Q: The target is a protein from Gammaproteobacteria listed as prophage PssSM-02, possibly one domain of it: MKATNTAEFISELNAGVFANQIGHALSEVAAGVVDNKKVGTVTLTFTLKQIADSHQVTVNHKLAYKVPTKRGSRSEDTTLDTPMHVGSGGRLTLFPETPHADQMFSRDEGPIHAKS
The starting binder is a nanobody: QVQLVESGGGLVQAGGSLRLSCAASGSISSINAMGWYRQAPGKQRELVAAITSRGYAIYADSVKGRFTISRGNAKNTVYLQMNSLSVEDTAVYYCAAPSLKRLSGSSASYYDYYWGQGTQVTVSS

Folding the sequences together gives this model.
Amino acid sequence: MKATNTAEFISELNAGVFANQIGHALSEVAAGVVDNKKVGTVTLTFTLKQIADSHQVTVNHKLAYKVPTKRGSRSEDTTLDTPMHVGSGGRLTLFPETPHADQMFSRDEGPIHAKS
Amino acid sequence: QVQLVESGGGLVQAGGSLRLSCAASGSISSINAMGWYRQAPGKQRELVAAITSRGYAIYADSVKGRFTISRGNAKNTVYLQMNSLSVEDTAVYYCAAPSLKRLSGSSASYYDYYWGQGTQVTVSS
């Protein structure tokens, strides 16, 4: 049973926007570090919460970064939620590997209620 | 209110190639990823490949190196190039796209899926 594929997981969050934001943040921080000879940081925080009694979780993904500047630092935070399927072994995916397997698990917990 | 229509299936000899297409129509501005599933007779439907609107592609282990998923430029079309086909690739291939739905009585959202009707791929030995 494979663990979550990190590269795929990051690329699936917010349709790939999160992956691009990480790249931008890393470059901006790196430039600030070199330009100002000060430490910078990039922090990723993932918080998972089950969606009702389903086999989906909300992945809250936060990107926080601190760019050193000549007189101090500049910080930015972004956060967003992306639902993800939880498969066998806890593997997180946007597209479940076997959609019927997910239905089998949710049958014991009842159907997911859609808000219209 | 999104429709997905597959095309490009057919009969091919083992070792051959096929290219599948999936076109999305309707309220397509909300479609941020599309994928291909397949279902052989008596088997569960399984993920083959998927691609995000930013071009990030993923593949099932059984098709890596043989299949390539791609997007049409500025179109809501995805393609599945299938090379080195074998009898085990025989299946109905379905296009899928996630639909973001809001959970009743909650601020939470979850994914359900739009599905195409499928296109048959048959690989003969």
């Amino acid at each position: 049973m494979k663990a979550t594929n990190t590269a795929e997981f990051i690329s699936e969050l917010n349709a790939g926007v999160f992956a691009n934001q990480i790249g931008h943040a890393l470059s901006e921080v790196a430039a600030g570090v070199v330009d100002n000879k000060k430490v910078g940081t990039v922090t990723l925080t993932f918080t998972l919460k089950q969606i009702a009694d389903s086999h989906q979780v909300t992945v809250n993904h936060k990107l926080a970064y601190k760019v050193p500047t000549k007189r101090g630092s500049r910080s930015e935070d972004t956060t967003l939620d992306t639902p993800m399927h939880v498969g066998s072994g806890g593997r997180l995916t946007l597209f479940p590997e076997t959609p019927h397997a997910d239905q089998m698990f949710s049958r014991d917990e009842g159907p997911i209620h859609a808000k219209s | 209110q999104v429709q997905l229509v597959e095309s490009g299936g057919g009969l091919v000899q083992a070792g051959g190639s096929l290219r599948l297409s999936c076109a999305a129509s309707g309220s397509i501005s909300s479609i941020n990823a599309m994928g291909w599933y397949r279902q052989a007779p008596g088997k569960q439907r399984e993920l083959v490949a998927a691609i995000t609107s930013r071009g990030y592609a993923i593949y099932a282990d059984s098709v890596k190196g043989r299949f390539t998923i791609s997007r049409g430029n500025a179109k809501n079309t995805v393609y599945l190039q299938m090379n080195s086909l074998s009898v085990e690739d025989t299946a109905v291939y379905y296009c899928a796209a996630p639909s973001l739905k809001r959970l009743s009585g909650s601020s939470a959202s979850y994914y359900d899926y739009y599905w195409g009707q499928g296109t048959q791929v048959t690989v003969s030995s």
Where does it sit?

A: With each chain numbered sequentially, it spans the target's helices and loop around A15, the surface around I51 and P83, and the loop containing F95. All structures and binding effects here are predicted from modelled interfaces, not measured. Substitutions are always in the binder, and each variant is compared with the reference, the best design so far.

Q: If we introduce L103T/Y111D, should we expect the binder to improve?

A: No, expect a steep decline. In CDR3, L103 only grazes the target, but Y111 packs against target P83 and L94. Trading that ring for a short, charged group may be responsible, though no reliable pose emerges to show it.

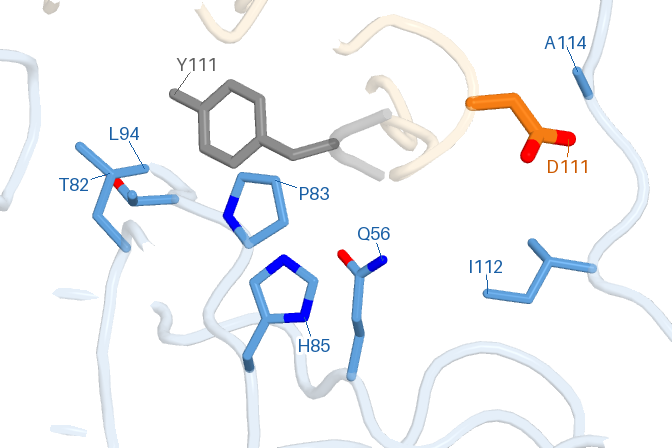
Y111D overlaid on the reference pose near target Q56, P83 and L94, with the old side chain gray, the new orange and the target blue. Only one of the repeated predictions is pictured each time, with dashes for its possible hydrogen bonds; the text follows the consensus of the predictions, so the two can differ.

Q: Is R54L/Y110L a weaker or stronger partner for the target?

A: Stronger, by prediction, and it becomes the reference. In CDR2, R54 touches only target G16, whereas leucine covers A15, G16 and V17, probably suiting this nonpolar patch. In CDR3, L110 keeps target I51 but gives up I112 and H113. Either substitution could supply the gain.

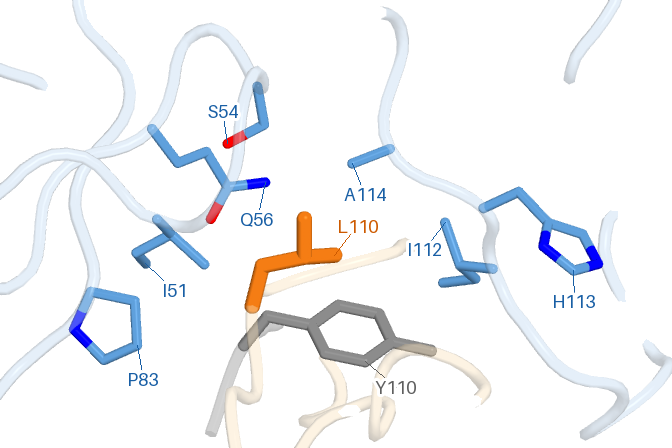
Y110L near target I51, I112 and H113.

Q: Would G35N/Y114T strengthen the binder's grip?

A: No, the predicted grip weakens greatly, with no dependable pose. G35 in CDR1 lies beside target F95, where a side chain may not fit. Y114 in CDR3 rests against target R107, a contact threonine may be too short to keep.

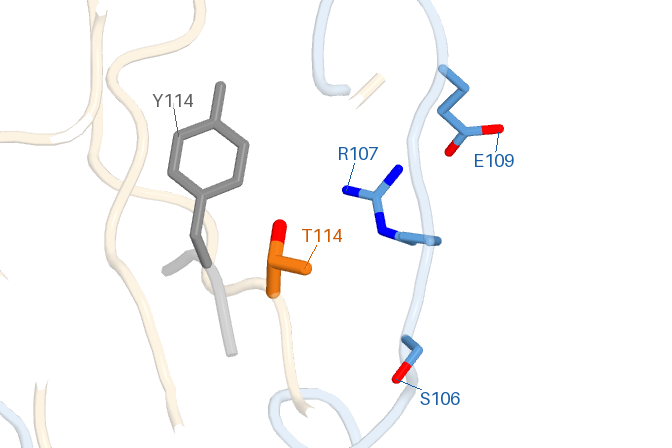
Y114T near target S106, R107 and E109.

Q: Does L54D/Y114E hold onto the target as well as before?

A: No, it is expected to hold less well. Binder D54 hydrogen-bonds to target N20 but loses A15 and V17, while binder T52 also releases A15. Binder E114 finds no steady partner, despite a charge complementary to target R107. Lost packing probably outweighs the new bond.

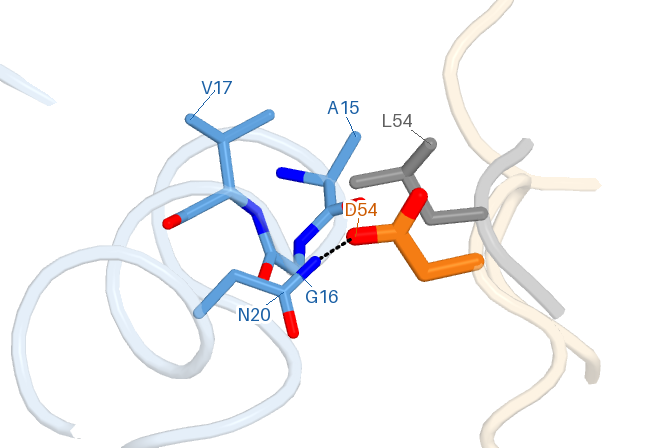
L54D near target A15, G16, V17 and N20.

Q: Will the target be bound less tightly after G35Y/T52N?

A: Yes, far less tightly in the prediction, which yields no trustworthy pose. Tyrosine may crowd target F95, and asparagine may disturb the packing and backbone hydrogen bond that CDR2's T52 makes with target A15.

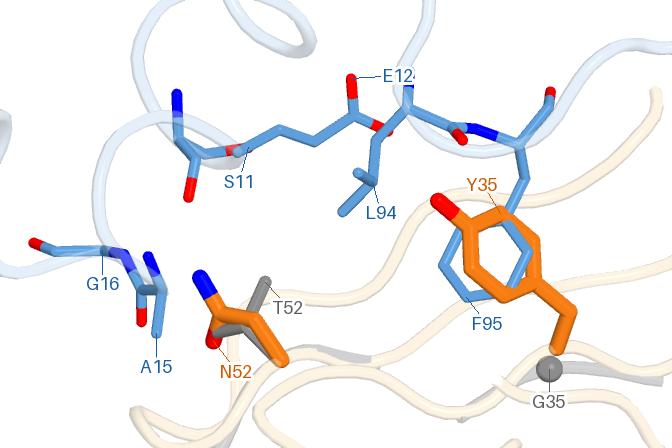
G35Y/T52N overlaid on the reference pose near target A15 and F95.

Q: Is L54Q/I58T a stronger binder?

A: No, it is predicted to bind about as well. Binder Q54 still covers target A15 through V17 and adds hydrogen bonds to A15 and N20, suggesting that a long, neutral side chain can stand in for leucine. In CDR2, T58 touches target E8 as isoleucine does.

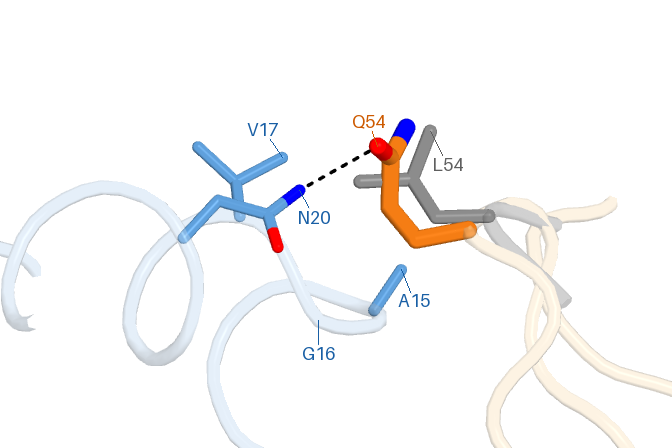
L54Q near target A15, G16, V17 and N20.

Q: If we introduce T52I/I58T, should we expect an improvement?

A: No, expect no meaningful change. Binder I52 loses threonine's hydrogen bond to target A15 but still packs there, so the packing may matter more. Binder T58 again keeps target E8.

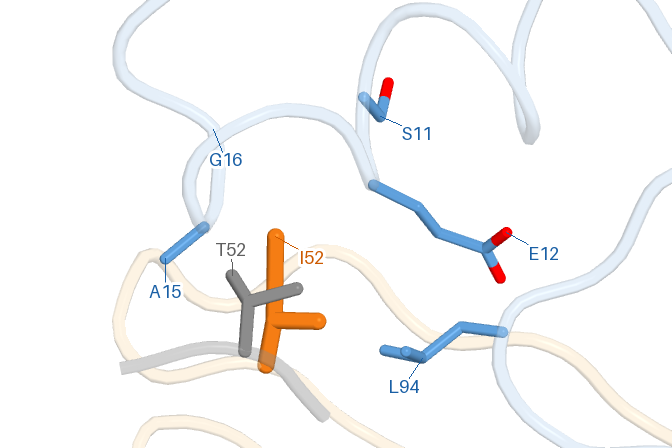
T52I near target E12, A15 and G16.

Q: Is G35M/S109E a weaker or stronger partner?

A: Weaker, the prediction says. Binder M35 reaches target F95, but the pose shifts and framework residues Y37 and L47 lose that ring, as though methionine wedges them away. CDR3 position 109 only brushes the target with either side chain.

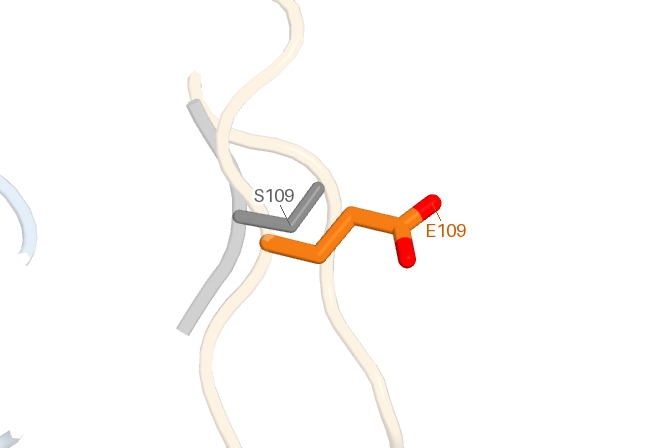
S109E, with no target residue close enough to draw.

Q: Would P98A/A108M strengthen the grip?

A: Yes, modelled binding strengthens, and both CDR3 substitutions join the reference. Binder A98 keeps proline's contact with target F95, while M108 packs against target I51, which alanine scarcely reaches. The pose shifts, bringing binder A33 onto target L94. Added hydrophobic contact or a freer backbone could explain the gain.

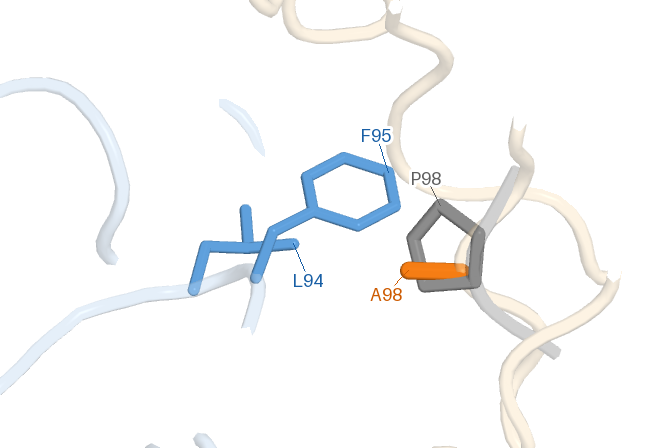
P98A near target L94 and F95.

Q: Does Y59F/Y113K hold on as well as the reference?

A: No, its predicted hold is much poorer, and no reliable pose is found. Y59 in CDR2 only skims target E8, but Y113 in CDR3 nestles against target L94, F95 and P96 and hydrogen-bonds to the L94 backbone. Lysine's charge probably suits those nonpolar surroundings badly.

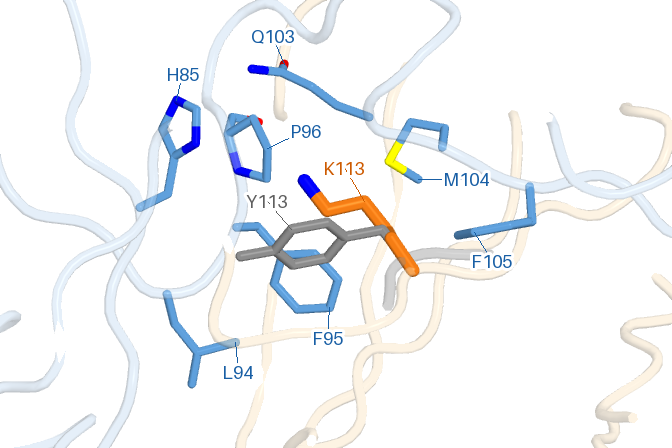
Y113K overlaid on the reference pose near target L94, F95 and P96.

Q: Will the target be bound less tightly after Y59H/Y113I?

A: No, about equally tightly, as computed. Binder H59 remains peripheral, and I113 keeps only target F95. New contacts, including framework Q44 and R45 against target T98 and P99, may compensate. The reference stays.

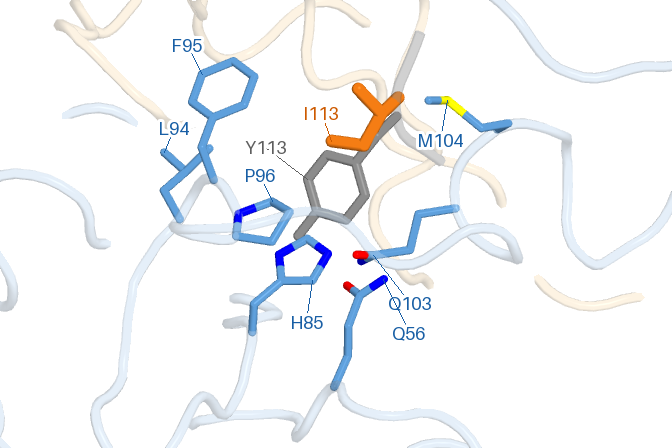
Y113I near target L94, F95 and P96.

Q: Is T52D/L54R a stronger binder?

A: No, it is predicted to be weaker. Binder D52 nearly loses target A15, R54 gives up target G16 and V17, and binder Y56 leaves target A19 and N20. Charged side chains seem a poor match for this patch.

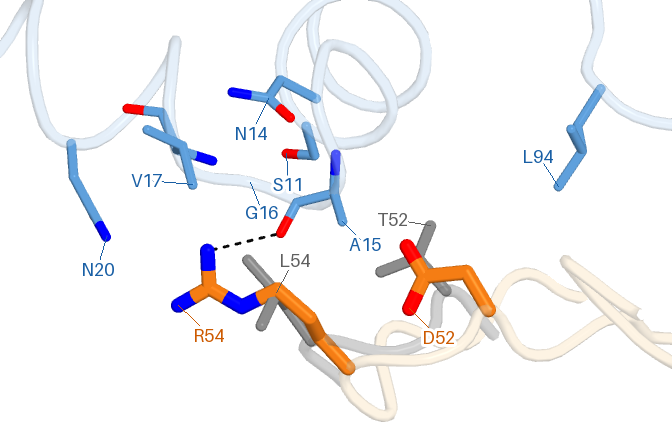
T52D/L54R near target A15, G16, V17 and N20.

Q: If we introduce N32W/A98F, should we expect the binder to improve?

A: No, expect a large decline. CDR1 position 32 moves from target A15 to L94 and F95, and binder F98 adds target P96 to its F95 contact. The pose shifts and binder Y37 and L47 lose F95, suggesting that the bulky rings displace existing packing.

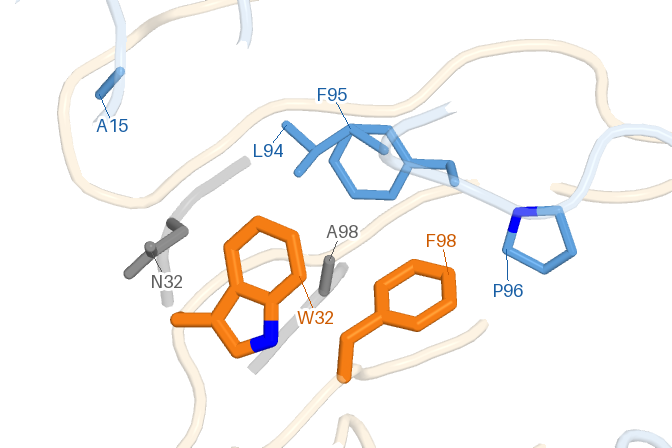
N32W/A98F near target A15, L94, F95 and P96.

Q: Is N32Q/I58T a weaker or stronger partner?

A: Stronger, as modelled, so it becomes the reference. Binder Q32 eases away from target A15, while binder T58 keeps target E8 and hydrogen-bonds to E12. Binder Y111 gains a bond to the target's P83 backbone. Since the earlier I58T variants change little, threonine alone cannot take the credit.

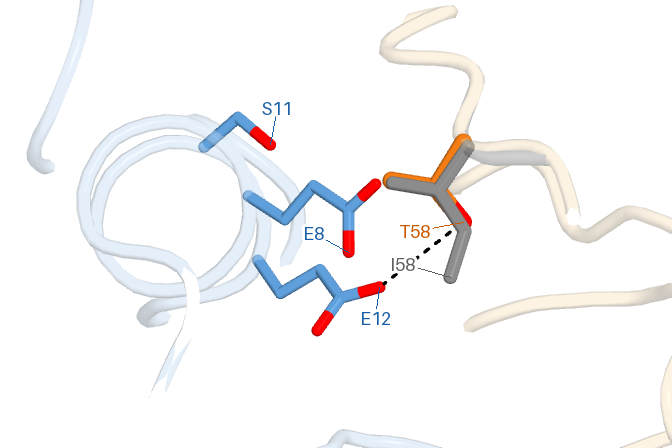
I58T near target E8, S11 and E12.

Q: Would M34V/Y113A strengthen the grip?

A: No, the computed grip weakens sharply. CDR1 position 34 hardly meets target F95 either way. Binder A113 keeps target F105 but loses L94, F95 and P96, so alanine is probably too small to fill the space.

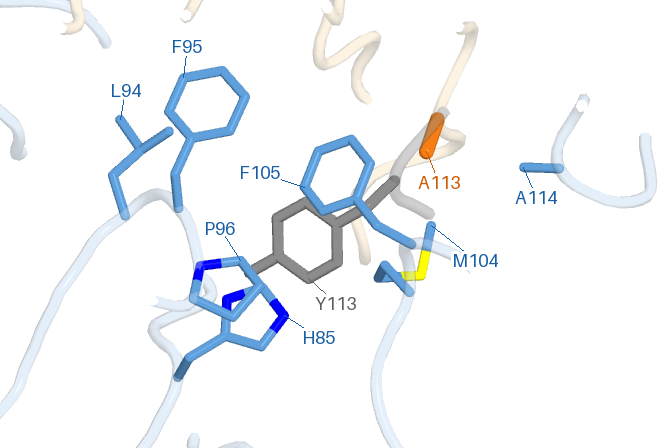
Y113A near target L94, F95, P96 and F105.

Q: Does Y56L/Y113M hold on as well as before?

A: No, it is expected to hold far less well. In CDR2, Y56 lies against target S11, G16 and A19 and hydrogen-bonds to N20, whereas leucine keeps only S11. Binder M113 retains target F95 and P96 but loses L94 and F105. Losing either tyrosine's ring and hydroxyl could be costly.

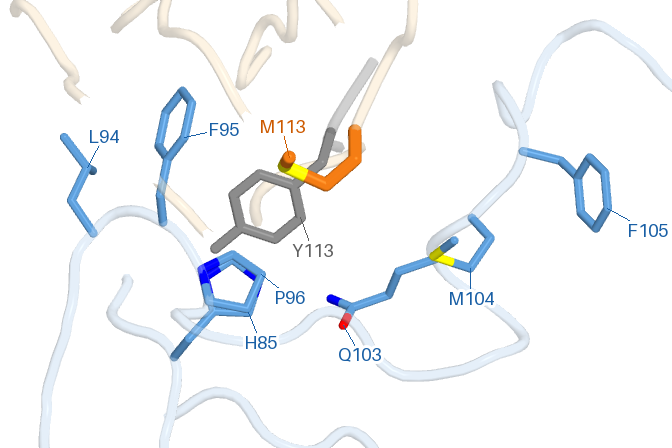
Y113M near target L94, F95, P96 and F105.

Q: Will the target be bound less tightly after L100M/L103Y?

A: No, predicted binding is about equal, and the reference stays. In CDR3, M100 packs against target P83 as leucine does, and Y103 turns a glancing contact with target A52 into packing, apparently too peripheral to matter.

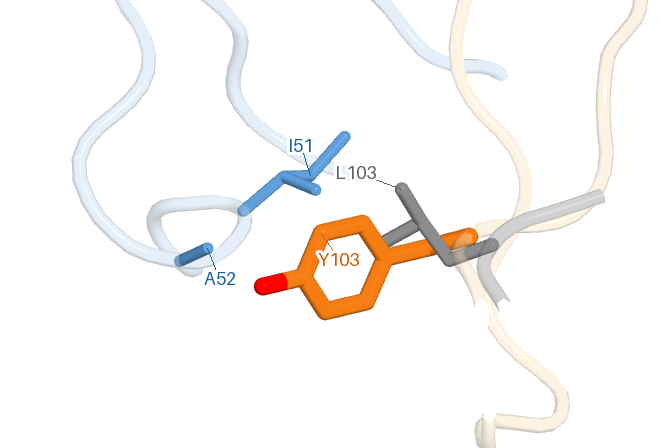
L103Y near target I51 and A52.

Q: Is Y56L/L110H a stronger binder?

A: No, it is predicted to be much weaker. Binder H110 keeps target I51, but L56 again retains only target S11, and binder T52 loses target E12 and A15. Y56L is the likelier cause, though it is never tried alone.

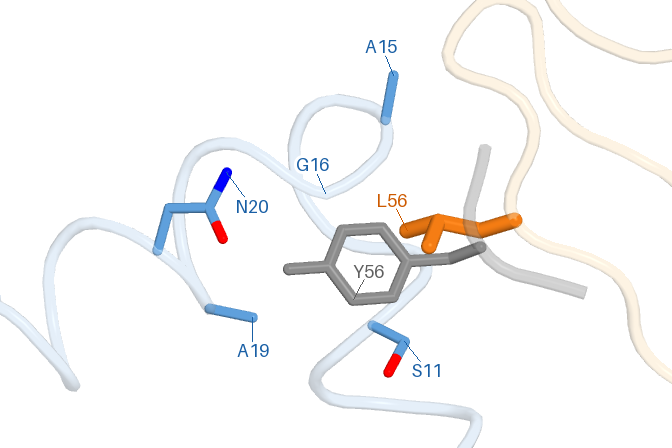
Y56L near target S11, G16, A19 and N20.

Q: Which design comes out best overall?

A: The one carrying N32Q/R54L/I58T/P98A/A108M/Y110L, predicted to bind far better than the start, with a confidently modelled interface: QVQLVESGGGLVQAGGSLRLSCAASGSISSIQAMGWYRQAPGKQRELVAAITSLGYATYADSVKGRFTISRGNAKNTVYLQMNSLSVEDTAVYYCAAASLKRLSGSSMSLYDYYWGQGTQVTVSS

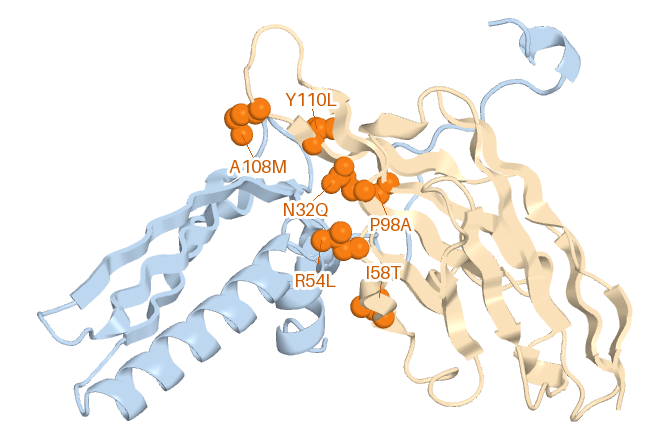
The final complex, with the target pale blue, the binder pale orange and the substituted side chains as orange spheres.

Q: What does this target want from a binder?

A: The predictions favor a snug nonpolar seat for target F95, formed by binder A33, Y37, L47, A50, A98 and Y113, with glycine kept at 35. At 113, tyrosine contacts the target broadly and isoleucine is tolerated in one pairing, while variants with lysine, alanine or methionine fare badly.

Along target E8 to N20, they favor neutral CDR2 side chains: threonine or isoleucine at 52, leucine or glutamine at 54, tyrosine at 56, and threonine at 58, which can reach target E12. In CDR3, they favor hydrophobic M108 and L110 against target I51, Y111 against target P83 and L94, and keeping binder Y114.

Because the substitutions come in pairs, each preference is an inference. The predictions argue against charge at binder 52, 54, 111 or 113, shortening Y56, and adding bulk that pushes the framework off target F95.